# Nanobody design against an Actinomycetes DUF6189 family protein

The target is a DUF6189 family protein from Actinomycetes.

Target sequence: MEIRELAELTGRVIDRVVPRLEARGSAARYAESIRGANRAGEWQIALESLVGVLADEGIAVTADDHRDLTRLFDHFARSRSADVRSRAELGRSDLDKVVVS

Starting nanobody, numbered sequentially along the chain: EVQLVESGGGLVQPGGSLRLSCAASGYTSSIYRTGWYRQAPGKGREFVAAITQKNSTNYADSVKGRFTISRDNSKNTVYLQMNSLRAEDTAVYYCAAWSFRYGFRWYWGQGTQVTVSS

In silico complex, binder last:
């Protein structure tokens, strides 16, 4: 996955999913931090934070969103960087817990 | 602005137990999640366990059933109870914290050595 494709897919997923956090009082406080990390080009941080909050708060996503998130974390899991791969493992563990509806 | 200090590492025999502590200071109210990573010589850093402020936990498959992560909010401390230790658990164990202040940011401790050896 090229950097432009990574940035575009991340942005689309965040735009579709972060509103679900905003609809939940307990989760809404993380929304701007996730959007801010995405705007700064910190896509892995934004996505890790997103799936962590989704799993912890029990917030469902669509099957399409779950597939896109899986593609993004599979990209990180194939990184040459051990730190990127190891962080992706936590994110994939969270994603396995995310409810699909 | 968050500082993390690990303790409790040491030398143990296979089958033994250790309890690691991670004490947080600074802007600890913004910590969303605290976790443990480890790095063995010549290998990359590996996820071990994590816990959220709601006590939701994640474990690497290699440690499930042997390690338990827990927290004590009154002390701003997260613990990793490590039971049934094996030689392959030998590593430097790093505490990590995810803070949501000023965007999500990660903080790392300096590490504590765990050595499992006959």
């Amino acid at each position: 996955m090229e950097i432009r494709e990574l940035a575009e897919l991340t942005g689309r997923v965040i735009d579709r999913v972060v509103p679900r956090l905003e609809a939940r009082g307990s989760a809404a406080r993380y929304a701007e931090s996730i959007r801010g990390a995405n705007r700064a080009g910190e896509w892995q941080i934004a996505l890790e934070s997103l799936v962590g909050v989704l799993a912890d708060e029990g917030i469902a996503v669509t099957a399409d969103d779950h597939r896109d998130l899986t593609r993004l974390f599979d990209h990180f899991a194939r990184s040459r960087s051990a730190d990127v791969r190891s962080r992706a493992e936590l994110g994939r563990s969270d994603l396995d817990k995310v409810v699909v509806s | 602005e968050v500082q993390l200090v690990e303790s409790g590492g040491g030398l143990v025999q296979p089958g033994g137990s250790l309890r690691l502590s991670c004490a947080a200071s600074g802007y600890t109210s913004s910590i969303y999640r605290t976790g443990w990573y480890r790095q063995a010589p010549g290998k990359g850093r590996e996820f071990v366990a994590a816990i959220t402020q709601k006590n939701s936990t994640n474990y690497a498959d290699s440690v499930k059933g042997r390690f338990t992560i827990s927290r004590d909010n009154s002390k701003n401390t997260v613990y990793l109870q490590m039971n049934s230790l094996r030689a392959e658990d030998t590593a430097v164990y790093y505490c990590a914290a995810w803070s949501f202040r000023y965007g999500f940011r990660w903080y790392w401790g300096q590490g504590t050595q765990v050595t499992v050896s006959s």

All structures and binding effects here are a model's predictions, presumably reasonable but never measured.

## Aromatic contacts in CDR3 and CDR1

The first variant changes W to Y at position 106, where the CDR3 tryptophan lies against target R87. The prediction is an affinity gain, and this variant becomes the parent. Y106 keeps R87, reaches target I45 and hydrogen bonds to target E48. Its hydroxyl probably suits this mixed polar and greasy surface.

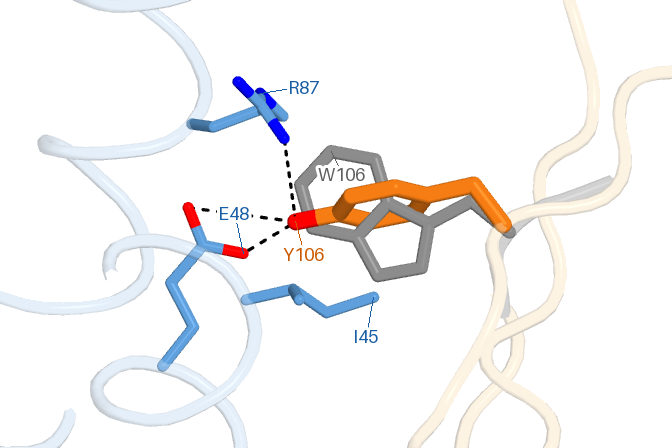
W to Y at position 106 beside target I45, E48 and R87, with the old side chain gray, the new one orange and target residues blue. Only one of the repeated predictions is pictured each time, with dashes for its possible hydrogen bonds; the discussion ignores those that don't recur across predictions.

Consider Y to P at position 32 in CDR1, where the tyrosine rests on target Y30, G52 and V53 and hydrogen bonds to the backbone of the latter two. Predicted affinity falls sharply, and no reliable complex emerges. Proline removes the aromatic ring and may also distort the loop.

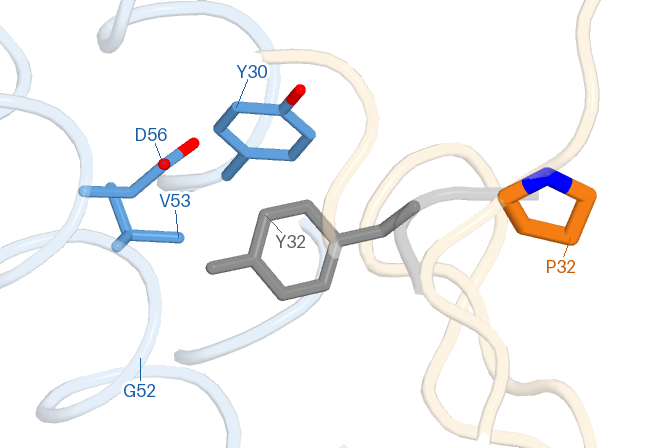
Y to P at position 32, overlaid on the parent's pose, with target Y30, G52, V53 and D56.

## CDR2 and the target's acidic residues

The next variant pairs A to V at position 50 with N to D at position 58. Both original residues touch target L90, and N58 hydrogen bonds to target S93 and D94. It is predicted to be a far worse binder than the parent, and its placement is uncertain. Aspartate could repel D94 and valine could crowd L90, but their effects cannot be separated.

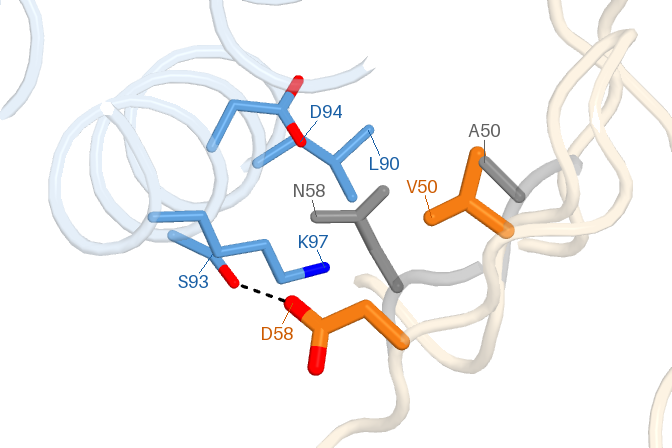
A to V at position 50 and N to D at position 58, with target L90, S93, D94 and K97.

If we introduce K to G at position 54, where lysine lies along target D56 and forms a salt bridge with target E57, we expect looser binding. Glycine only grazes D56, so the likely cost is the lost positive charge and reach at this acidic patch.

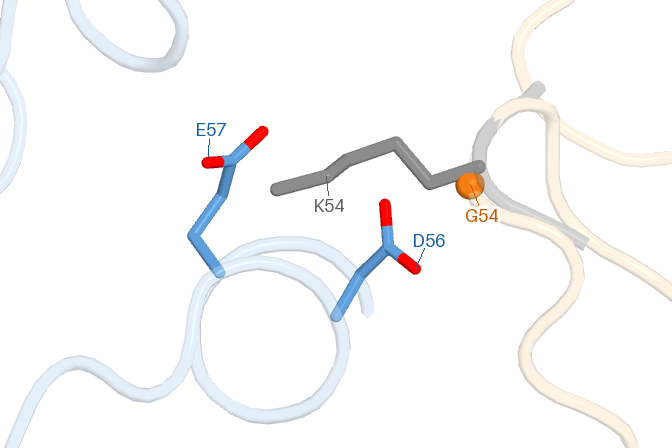
K to G at position 54, with target D56 and E57.

## The patch around target Y30

Position 32 now goes from Y to F, alongside F to L at position 100. Both original rings contact target Y30, and F100 also makes a backbone hydrogen bond to target S33. Under these mutations, predicted binding is essentially unaffected, and the parent stays. F32 gives up the tyrosine's hydrogen bonds but adds target D56, while L100 keeps both contacts. Hydrophobic packing may suffice here, although opposing effects could cancel.

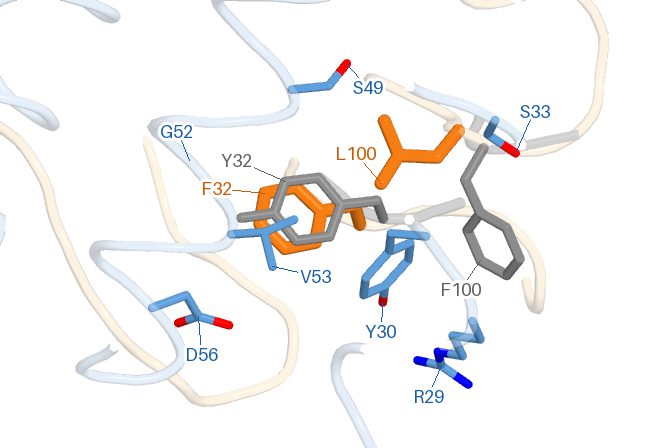
Y to F at position 32 and F to L at position 100, with target R29, Y30, S33, S49, G52, V53 and D56.

For F to Y at position 100, at that same contact with target Y30 and S33, predicted binding is on par with the parent, which is retained. The contacts are unchanged, and the added hydroxyl appears to find no partner.

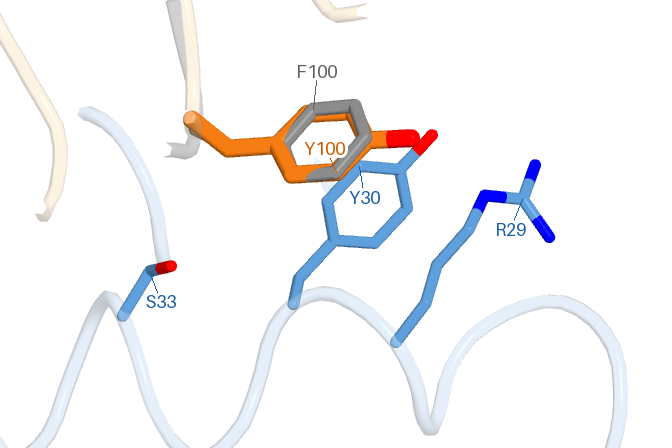
F to Y at position 100, with target R29, Y30 and S33.

## Along the target helix carrying R87 and L90

Changing N to S at position 58 alters the residue that touches target L90 and hydrogen bonds to target S93 and D94. The prediction is a large affinity loss. Serine bonds to target K97 instead, and is probably too short to make the amide's contacts.

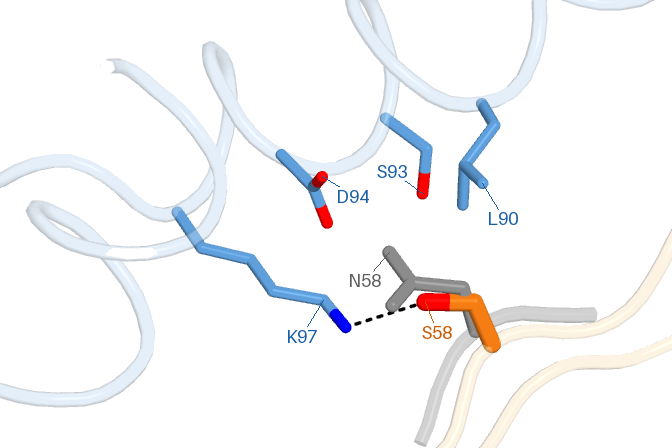
N to S at position 58, with target L90, S93, D94 and K97.

Consider A to D at position 50 with N to Q at position 58, again replacing both neighbours of target L90. Predicted affinity is greatly lowered, with no dependable binding mode. A carboxylate against leucine and an amide that overshoots its partners are both plausible causes.

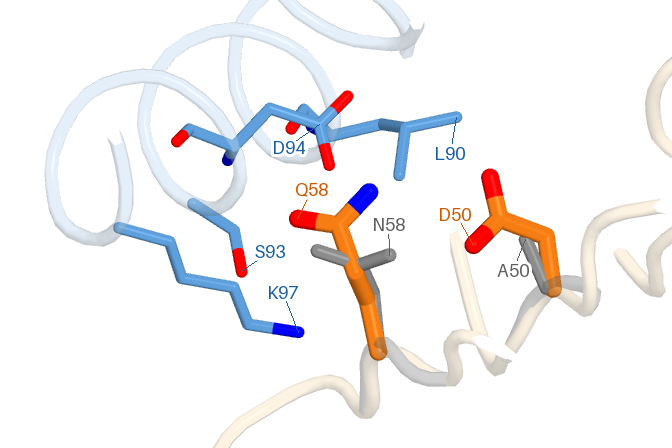
A to D at position 50 and N to Q at position 58, overlaid on the parent's pose, with target L90, S93, D94 and K97.

The variant with Y to K at position 106 replaces the ring that contacts target I45, E48 and R87. It is expected to bind far worse than the parent. Those contacts vanish and lysine sits close to the positive R87, so repulsion probably compounds the lost packing.

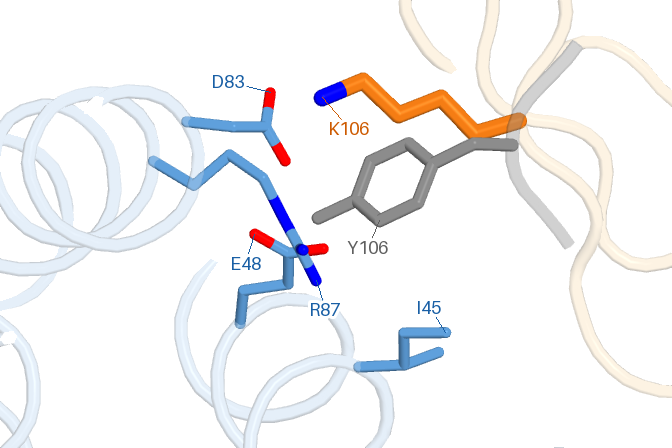
Y to K at position 106, with target I45, E48, D83 and R87.

## The CDR3 loop and its neighbours

Suppose we introduce Y to F at position 32 with Y to P at position 102. Y32 still sits on target Y30, G52 and V53, whereas Y102 has no consistent target contact. We expect tighter binding, and both mutations enter the parent. F32 again adds target D56, P102 brushes target S33, and binder F100 now meets target R29. Proline may steady CDR3, but neither mutation is tested alone.

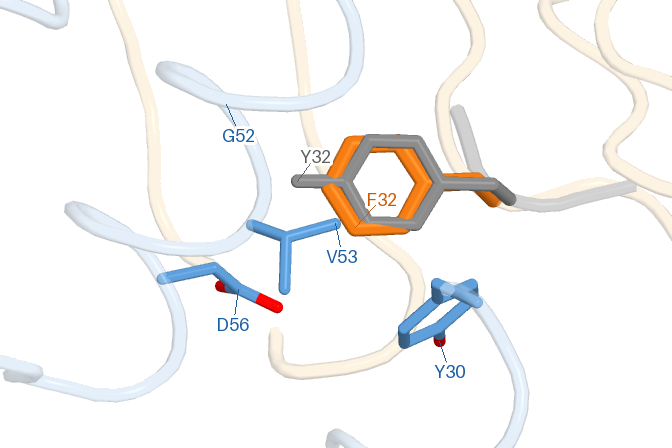
Y to F at position 32, with target Y30, G52, V53 and D56.

Under F to R at position 100, where the ring now rests on target R29 and Y30, predicted binding is worse. Arginine preserves the contacts but brings its charge next to R29. Since leucine and tyrosine appear tolerated, repulsion is the likely reason.

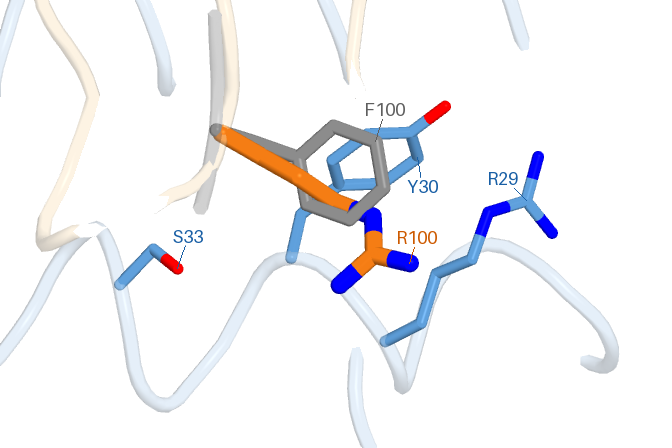
F to R at position 100, with target R29, Y30 and S33.

Next come K to A at position 54, the partner of target D56 and E57, and G to E at position 103, which only skims target S33. Predicted binding is weaker than the parent's. Alanine loses the salt bridge, and glutamate finds no new contact to compensate.

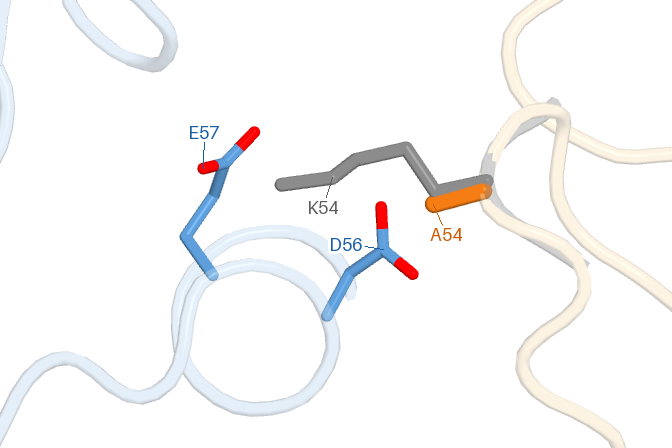
K to A at position 54 in the paired variant, with target D56 and E57.

Alone, K to A at position 54 replaces the same lysine beside target D56 and E57. The prediction is again an affinity loss. Alanine, like glycine, hardly reaches D56, which supports a role for the salt bridge. This mutation could account for the preceding result without help from E103.

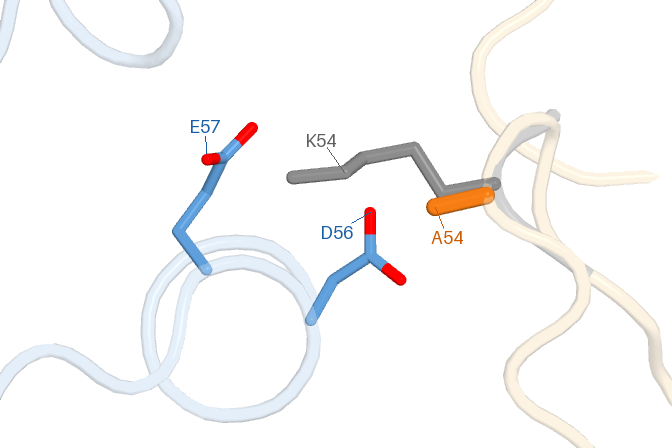
K to A at position 54 alone, with target D56 and E57.

Consider F to R at position 100 with R to G at position 101. F100 contacts target R29, Y30 and S33, while R101 just grazes R29. Predicted affinity is lowered. G101 takes over the backbone hydrogen bond to S33, but R100 remains near R29, so the repulsion presumably persists.

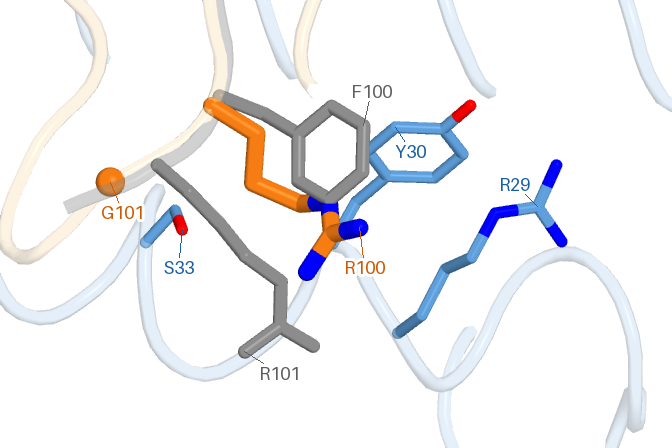
F to R at position 100 and R to G at position 101, with target R29, Y30 and S33.

Another variant combines W to L at position 98, where tryptophan leans on target L90, with R to G at position 101, on the edge of target R29. It is predicted to be a better binder and becomes the parent. L98 contacts target I45 instead, and G101 takes over the bond to target S33. Binder S56 gains a hydrogen bond to target D56, and Y106 packs against target E48. The smaller residues may let the loop settle, with less positive charge near R29, but neither can be credited alone.

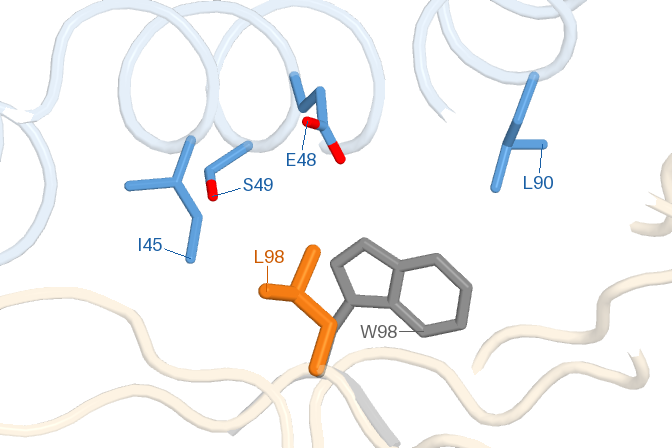
W to L at position 98, with target I45, E48, S49 and L90.

Now take R to F at position 33 with F to L at position 100. Binder R33 touches target L90 and forms a salt bridge with target D94, and F100 lies on target R29 and Y30. If we introduce both, we expect much looser binding. F33 keeps only L90, while L100 contacts target Y30, S33 and S49. Leucine appeared tolerable in an earlier pairing, making the lost salt bridge the main suspect.

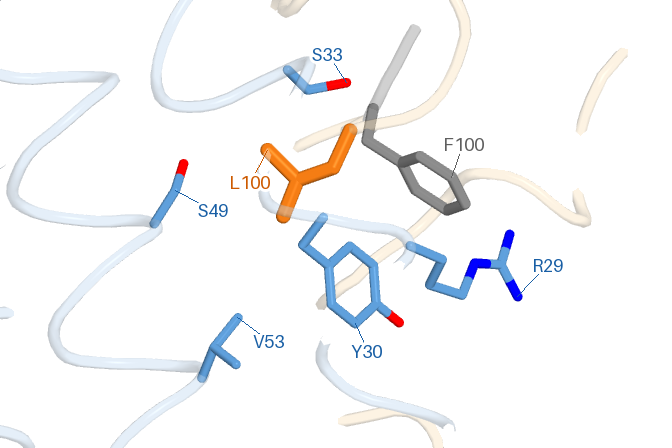
F to L at position 100, with target R29, Y30, S33, S49 and V53.

## The whole interface

The best design carries Y to F at position 32, W to L at 98, R to G at 101, Y to P at 102 and W to Y at 106. It is predicted to bind far better than the starting nanobody, with a confidently modelled interface.

Final sequence: EVQLVESGGGLVQPGGSLRLSCAASGYTSSIFRTGWYRQAPGKGREFVAAITQKNSTNYADSVKGRFTISRDNSKNTVYLQMNSLRAEDTAVYYCAALSFGPGFRYYWGQGTQVTVSS

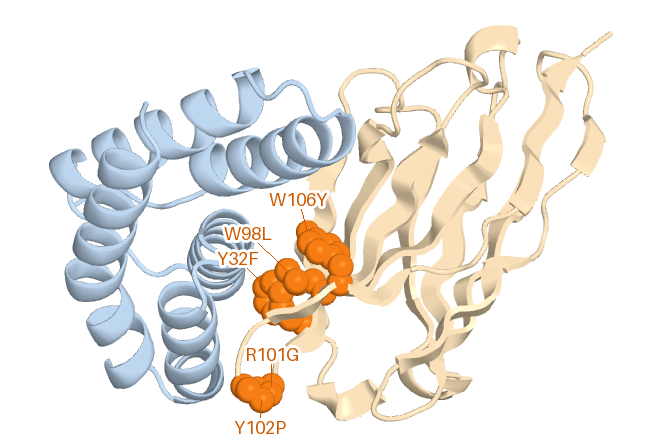
The final complex, with the target pale blue, the binder pale orange and side chains that differ from the start as orange spheres.

The predictions favor a hydrophobic core with well-matched polar partners around it. Target Y30 and V53 suit an aromatic ring at binder position 32, whose hydroxyl seems dispensable. Position 100 suits an uncharged, bulky residue, and Y106 serves target I45, E48 and R87 together. Binder F104, never varied, also lies in this core. L98 is favored in combination with G101, as is P102 with F32.

On the polar side, the predictions favor K54 facing target E57, N58 bridging target S93 and D94, and probably R33 pairing with D94. Alanine remains the safest choice at position 50 beside target L90, though it is never varied alone. They disfavor proline at 32, short uncharged side chains at 54, serine at 58, and positive charge at 100 or 106, where target R29 and R87 lie close by.